# Side-chain replacements in a nanobody designed against a BrnT family toxin

The starting design is a 122-residue nanobody that meets a BrnT family toxin from Desulfoluna through its CDR loops and part of its framework. All structures here are models, and every effect on binding is a prediction drawn from them, not a measurement. Numbering is sequential along each chain.

Target sequence: MEIIWDPDKAALNMIKHGVRFSDAEAALWDALALTLEEQVHAGEKRHVTLGMSMTGFLVVVVYVYRGECIRIISARKATKRERKSYGKGI

Starting nanobody: QVQLVESGGGVVQAGGSLRLSCAASGSVSSDDLMAWYRQAPGNVRRLVAAIDVGNGRTNYEDSVRGRFTISRDNAENTVSLQMNSLKPEDTAIYYCNVQRYRNNIVLTDESWGQGTQVTVSS

Modelled complex:
Amino acid sequence: MEIIWDPDKAALNMIKHGVRFSDAEAALWDALALTLEEQVHAGEKRHVTLGMSMTGFLVVVVYVYRGECIRIISARKATKRERKSYGKGI
Amino acid sequence: QVQLVESGGGVVQAGGSLRLSCAASGSVSSDDLMAWYRQAPGNVRRLVAAIDVGNGRTNYEDSVRGRFTISRDNAENTVSLQMNSLKPEDTAIYYCNVQRYRNNIVLTDESWGQGTQVTVSS
Repeated sequence: MEIIWDPDKAALNMIKHGVRFSDAEAALWDALALTLEEQVHAGEKRHVTLGMSMTGFLVVVVYVYRGECIRIISARKATKRERKSYGKGI
Repeated sequence: QVQLVESGGGVVQAGGSLRLSCAASGSVSSDDLMAWYRQAPGNVRRLVAAIDVGNGRTNYEDSVRGRFTISRDNAENTVSLQMNSLKPEDTAIYYCNVQRYRNNIVLTDESWGQGTQVTVSS
């Protein structure tokens, strides 16, 4: 499974949220990650995962499946409430 | 739904200036980003500059930094790109874009203009 993204979307995400996609992708490999919700938007299923970033903060990553790849579409820092949920598995 | 109309493109000599404008019909939220992209012949469309509607933070692609300025006119619901010190490499179709957000979650329904041609002759 390969993780990919659009470089321009990564640049926009950095402006909006201050999170690099290269840092956030670690959350998709995090064994303690939580699935927060799944959405369907414009006919495409979006997945939302709370997990640990490469540099050690919690992120919420939105992604889609594209064939054998995962495409990251946004990443933001977890809220205080989300951080409390992470260690408890809820 | 936001409709975007670009204007201000044209032909200019290298070293010259142009100002592109993008008029938005409909609501642009303080959570959104507005951006200019460009597409040169044979290439994919790439980000040139972006502005956060709510806080005014900007970002520029390295090759245009210091030459181009993105700005928003809240009175006319427009975003502009002032392009100075133009080079032949800046020749492209320029597109206006709105990236929508709700509660800091990106929405997939972004809006694109039809594009305006900029041609820089040497």

On the target's helical side, binder Leu33 rests against Leu12 and Lys16, while framework Tyr37 and Leu47 cover Asp8. In CDR3, Gln99 and Glu110 engage the target's Lys9, and Val106 and Thr108 reach the target strands bearing His41, Arg46 and Ser74. Each variant is made from, and compared with, the best design so far, called the incumbent.

## Gln99 to His and Glu110 to Asp

The modeled complex suggests that these replacements leave binding about unchanged. His99 gives up a hydrogen bond to the target's Lys9 and leans on its Leu12, while the shorter Asp110 loses the salt bridge to that lysine. The new packing may compensate. The starting design remains the incumbent.

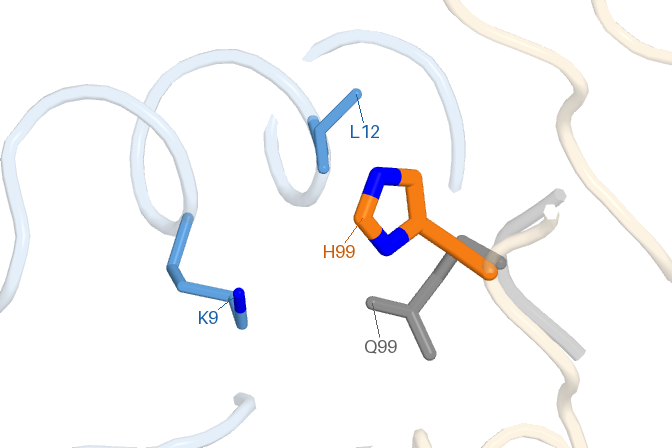
Gln99 to His near target Lys9 and Leu12, with the old side chain gray, the new one orange and target residues blue. In every panel, a dashed line is a polar contact in that particular model; the text goes by what most predictions agree on, which may be fewer bonds.

## Ile105 to Gly and Asp109 to Phe

If tested, this variant should come out far behind the incumbent. The original residues only graze the target's Arg46 and His41, respectively, yet the variant cannot be placed reliably. Those faint contacts do not explain the result.

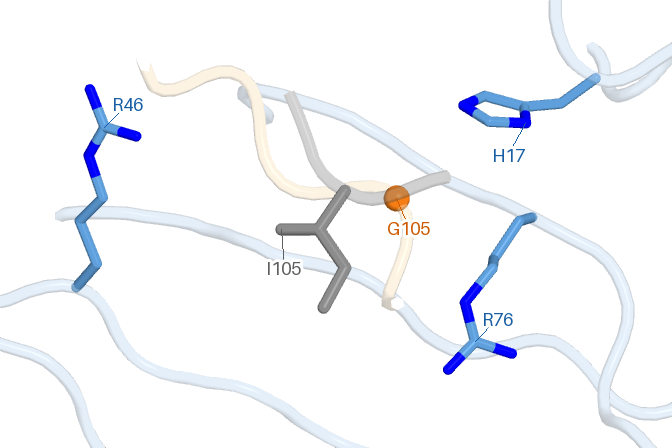
Ile105 to Gly near target His17, Arg46 and Arg76.

## Ile105 to Asp and Thr108 to Asp

This variant brings a predicted gain in affinity and becomes the incumbent. Asp108 stays against the target's His41, trading threonine's hydrogen bond there for a salt bridge with its Arg46. Asp105 lies near the target's Arg76. Acidic groups plausibly suit this arginine-bearing surface, although their contributions cannot be separated.

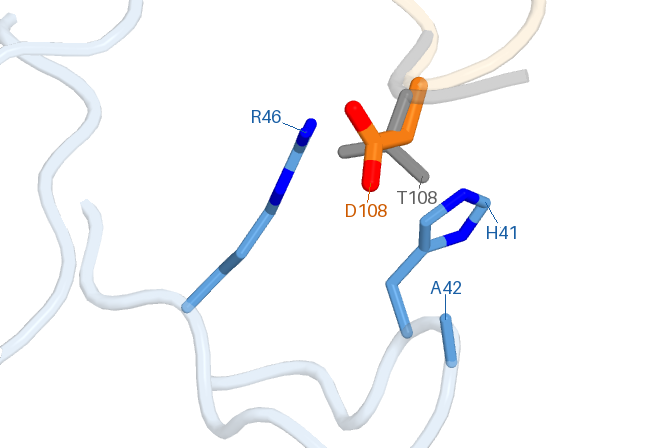
Thr108 to Asp near target His41, Ala42 and Arg46.

## Asp31 to Val and Leu107 to Gly

With these replacements introduced, predicted affinity falls. Position 31 loses its backbone hydrogen bond to the target's Lys16, and position 107 its faint contact with the target's Arg46. Binder Tyr37 and Gln99 also lose contacts, suggesting a wider disturbance. The incumbent stands.

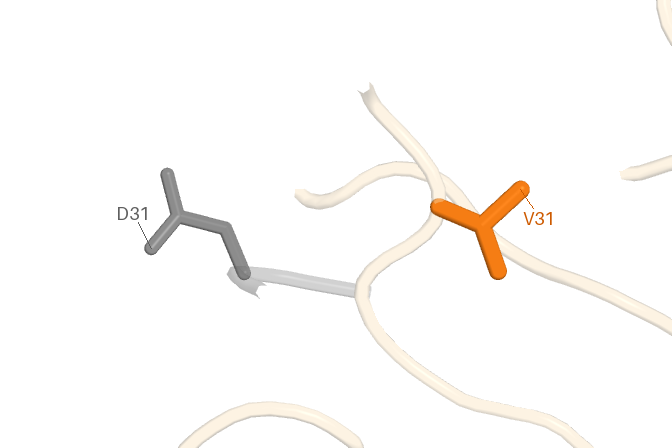
Asp31 to Val, with the old binder laid onto the new pose and no target residue close enough to draw.

## Asp108 to Gly

Owing to this replacement, the complex is expected to weaken. Glycine has no side chain to lie against the target's His41 or pair with its Arg46, and new backbone hydrogen bonds from binder Val106 apparently do not compensate. This isolated change supports keeping Asp108.

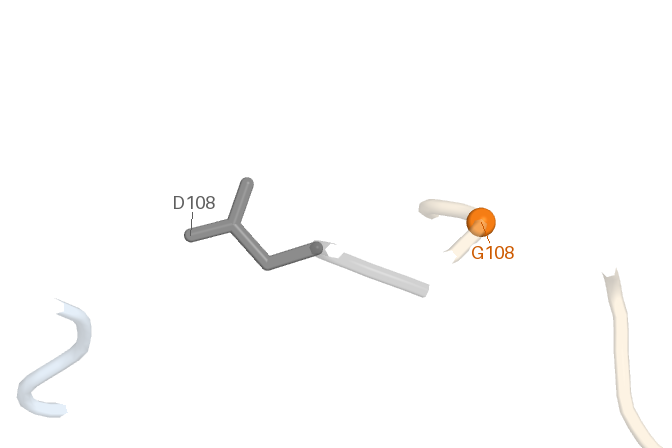
Asp108 to Gly, with the old binder laid onto the new pose and no target residue within drawing range.

## Val106 to Trp and Asp108 to His

Introducing this pair lowers predicted affinity sharply. Trp106 reaches the target's Lys9, Leu12 and Ile73 but loses valine's backbone hydrogen bond to its Arg46. His108 still touches the target's His41, without the salt bridge. The binder shifts, perhaps to accommodate the indole, and neither replacement is kept.

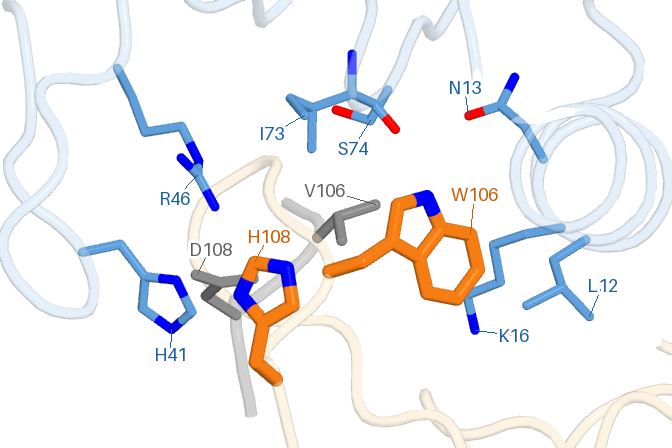
Val106 to Trp and Asp108 to His amid target Leu12, His41, Arg46, Ile73 and Ser74.

## Leu33 to Phe and Arg57 to Tyr

Modeling suggests that these replacements greatly loosen binding. Leu33 lies against the target's Leu12 and Lys16, and Arg57 against its Ile15, but the variant has no trustworthy placement. Aromatic rings may be too bulky beside this helix, and the incumbent stays.

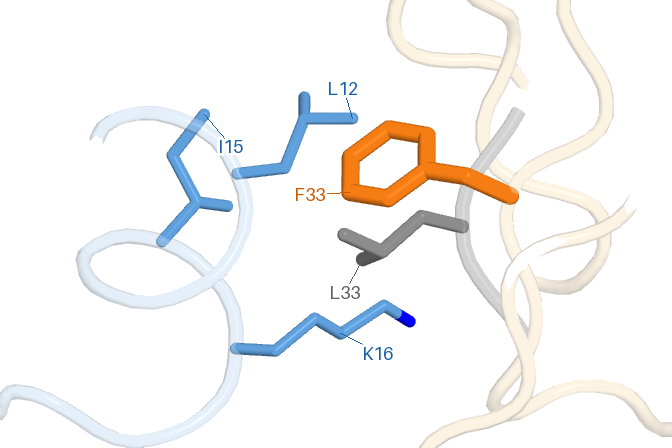
Leu33 to Phe near target Leu12, Ile15 and Lys16.

## Asp52 to Gln and Glu110 to Arg

In a test, this variant should trail the incumbent by a wide margin. Its binding geometry is uncertain. Arg110 substitutes a positive charge for the acid paired with the target's Lys9, while Gln52 removes an acid near its Lys16. Either could spoil the charge complementarity.

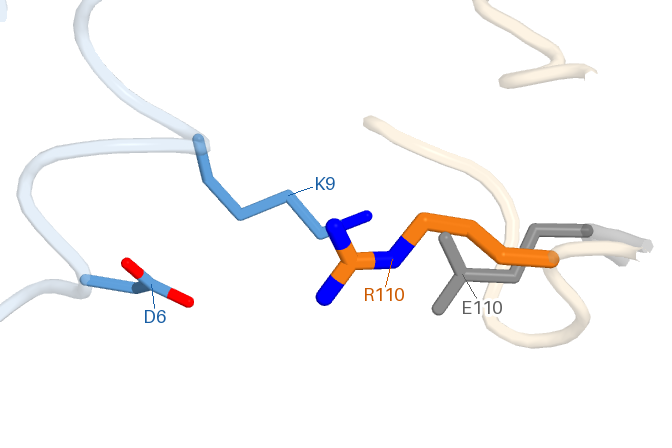
Glu110 to Arg near target Asp6 and Lys9, with the variant laid onto the earlier design's pose.

## Leu33 to Ile and Arg100 to Lys

The prediction for this pair is an affinity gain, making it the incumbent. Ile33 retains contact with the target's Leu12 and Lys16 and adds its Ile15, so branching nearer the backbone may fit this helix better. Position 100 has no lasting target contact with either residue, though an indirect contribution remains possible.

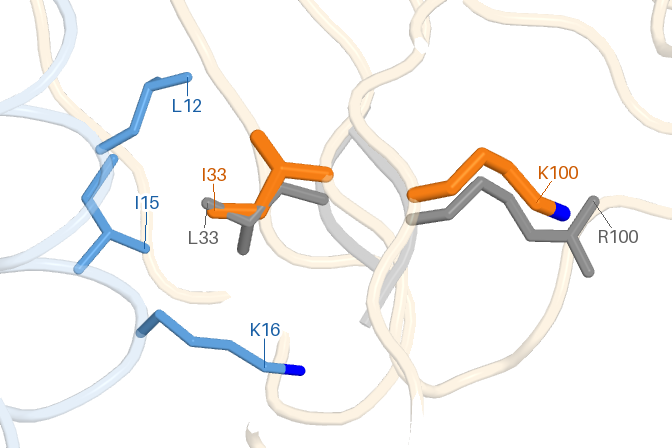
Leu33 to Ile and Arg100 to Lys, shown with target Leu12, Ile15 and Lys16.

## Ile33 to Val and Arg57 to Lys

With these replacements in place, computed affinity drops. Valine, one carbon smaller, keeps the target's Lys16 but loses its Leu12 and Ile15. Lys57 lacks arginine's hydrogen bond to the backbone of that isoleucine. Both changes thin the contact with the helix, and neither is retained.

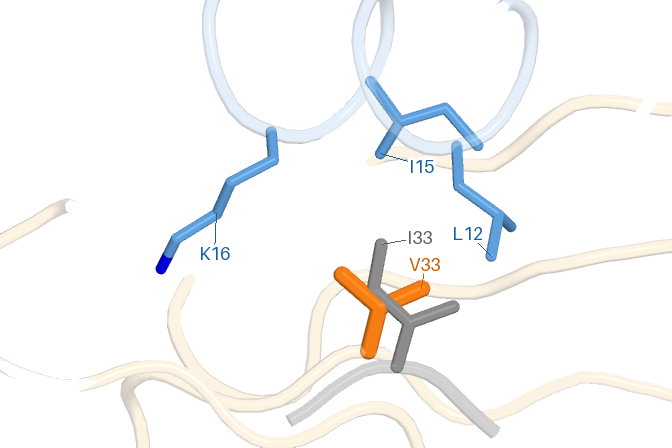
Ile33 to Val near target Leu12, Ile15 and Lys16.

## Asp32 to Glu and Ile33 to Tyr

These replacements are predicted to weaken the complex severely. No dependable arrangement emerges. Asp32 only brushes the target's Lys16, whereas Ile33 is well seated, so crowding by tyrosine is a plausible cause, consistent with the phenylalanine variant. The incumbent holds.

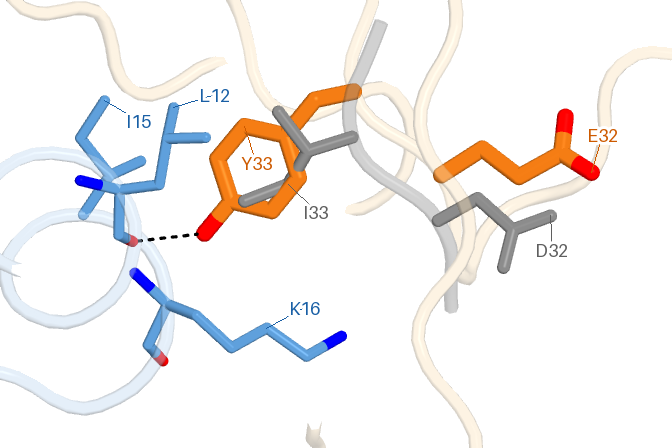
Ile33 to Tyr and Asp32 to Glu near target Leu12, Ile15 and Lys16.

## Leu107 to Arg and Asp108 to Tyr

Introducing these residues greatly lowers expected affinity. Arg107 gains a salt bridge with the target's Glu37, but Tyr108 leaves the target's His41 and Arg46 for its Ile73, and binder Asn104 releases the target's His17. The rearranged loop apparently loses more than it gains and is not kept.

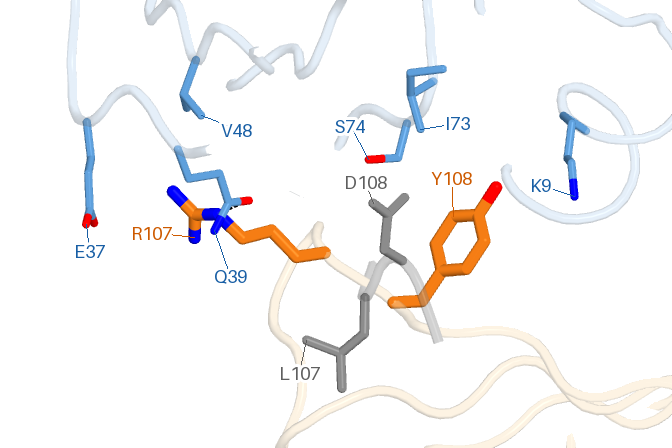
Asp108 to Tyr and Leu107 to Arg near target Glu37, Gln39 and Ile73, with the old binder laid onto the new pose.

## Leu107 to Pro

The model suggests that this replacement tightens binding substantially, and it becomes the incumbent. Where leucine has no persistent contact, proline nestles against the target's Ile73 and Ser74 and forms a backbone hydrogen bond to its Arg46. Binder Asn104 now bonds to the target's Lys16, and Asp105 takes over the backbone bond to its His17. Proline's rigid ring may favor a better-fitting loop conformation, outweighing the loss of the Asp108 salt bridge.

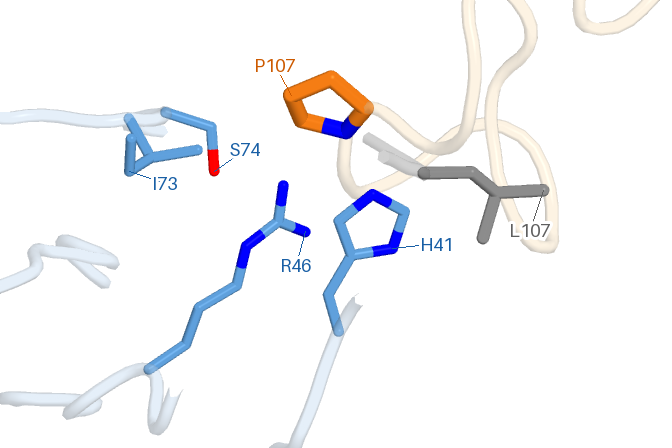
Leu107 to Pro near target His41, Arg46, Ile73 and Ser74.

## Asp105 to Tyr and Glu110 to Trp

If tested, this pair should fall well short of the incumbent. Aromatic residues replace the acids paired with the target's Arg76 and Lys9, respectively, and the binder finds no convincing position. Lost charge, added bulk or both may be responsible.

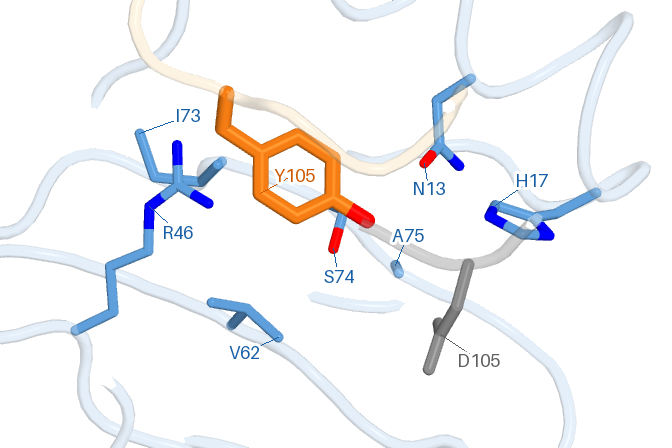
Asp105 to Tyr near target His17, Arg46 and Ser74, with the variant laid onto the earlier design's pose.

## Ile33 to Leu and Arg102 to Ser

This variant gives a predicted affinity loss. Ser102 removes a positive charge near the target's Arg46, which might be expected to help. However, Leu33 holds only the target's Leu12, and CDR2 loses its polar bonds to the target's Ile15 and Lys16. This again hints that isoleucine fits better, and the incumbent stays.

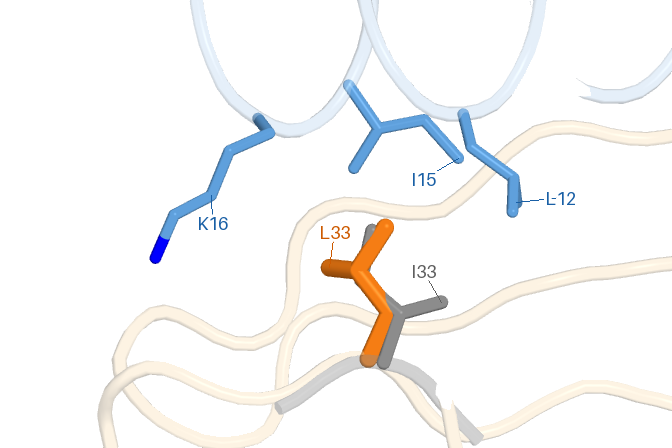
Ile33 to Leu near target Leu12, Ile15 and Lys16.

## Asp31 to Tyr and Thr58 to Ala

With this pair introduced, modeled affinity falls steeply. Position 31 loses its backbone hydrogen bond to the target's Lys16, and position 58 its slight contact with the target's Ile15. Binder Asp32 replaces Asp52 as the lysine's partner and CDR2 loses other contacts, suggesting an unfavorable reseating. Neither replacement carries forward.

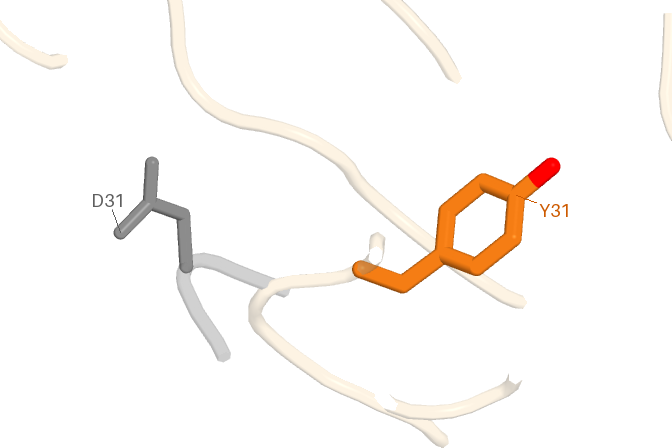
Asp31 to Tyr, with the old binder laid onto the new pose and no target residue near enough to show.

## Ile33 to Val and Arg57 to Asp

Owing to these replacements, the predicted complex weakens. Val33 merely skims the target's Leu12, and Asp57 neither covers the target's Ile15 nor bonds to its backbone. Both side chains are probably too short, so the incumbent is retained.

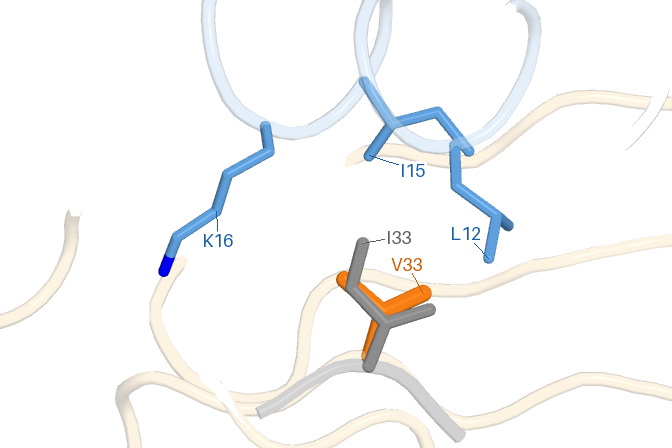
Ile33 to Val beside target Leu12, Ile15 and Lys16.

## Ser30 to Arg and Asp31 to Asn

Introducing these replacements keeps predicted affinity about level. Asn31 preserves the backbone hydrogen bond to the target's Lys16, which Arg30, like serine, only grazes. The charge of Asp31 therefore seems dispensable. The incumbent is unchanged.

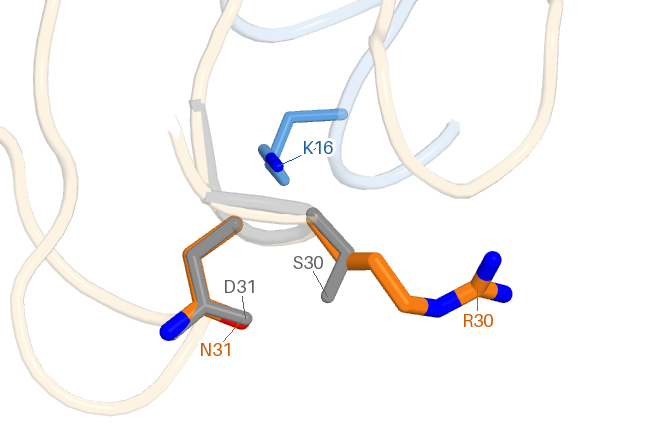
Asp31 to Asn and Ser30 to Arg near target Lys16.

## The resulting design

The best design carries Leu33 to Ile, Arg100 to Lys, Ile105 to Asp, Leu107 to Pro and Thr108 to Asp. Its interface is confidently modeled, and it is predicted to bind far better than the starting nanobody.

Final sequence: QVQLVESGGGVVQAGGSLRLSCAASGSVSSDDIMAWYRQAPGNVRRLVAAIDVGNGRTNYEDSVRGRFTISRDNAENTVSLQMNSLKPEDTAIYYCNVQKYRNNDVPDDESWGQGTQVTVSS

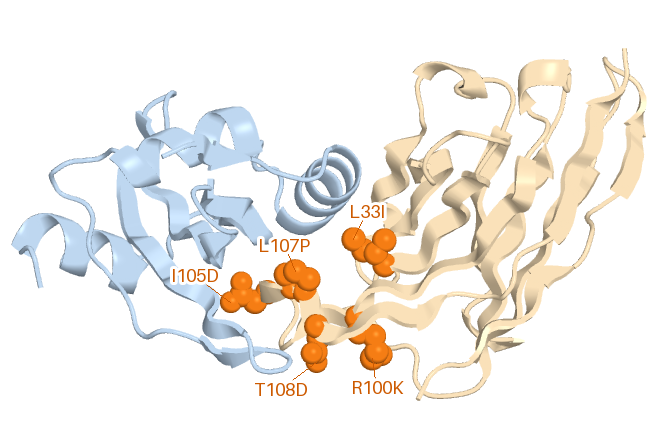
The final complex, with the target pale blue, the binder pale orange and side chains that differ from the start as orange spheres.

## What the target asks of a binder

Against the target's Leu12, Ile15 and Lys16, the predictions favor isoleucine at binder position 33, with arginine at 57 and a small polar residue, aspartate or asparagine, at 31. Binder Asp52 pairs with that lysine, while the untested framework residues Tyr37 and Leu47 cover the target's Asp8.

Against the target's strands, they favor proline at binder position 107, the clearest single improvement, flanked by aspartates at 105 and 108 that face the target's Arg76 and His41. An acid at 110 suits the target's Lys9, although the salt bridge itself may not be essential.

The predictions disfavor glycine at 105, 107 or 108, valine at 31 or 33, charge reversal at 57 or 110, and aromatic replacements at 31, 33, 57, 105, 106 or 108 to 110. Apart from glycine at 108, these cautions all rest on paired replacements and remain inferences about the individual positions.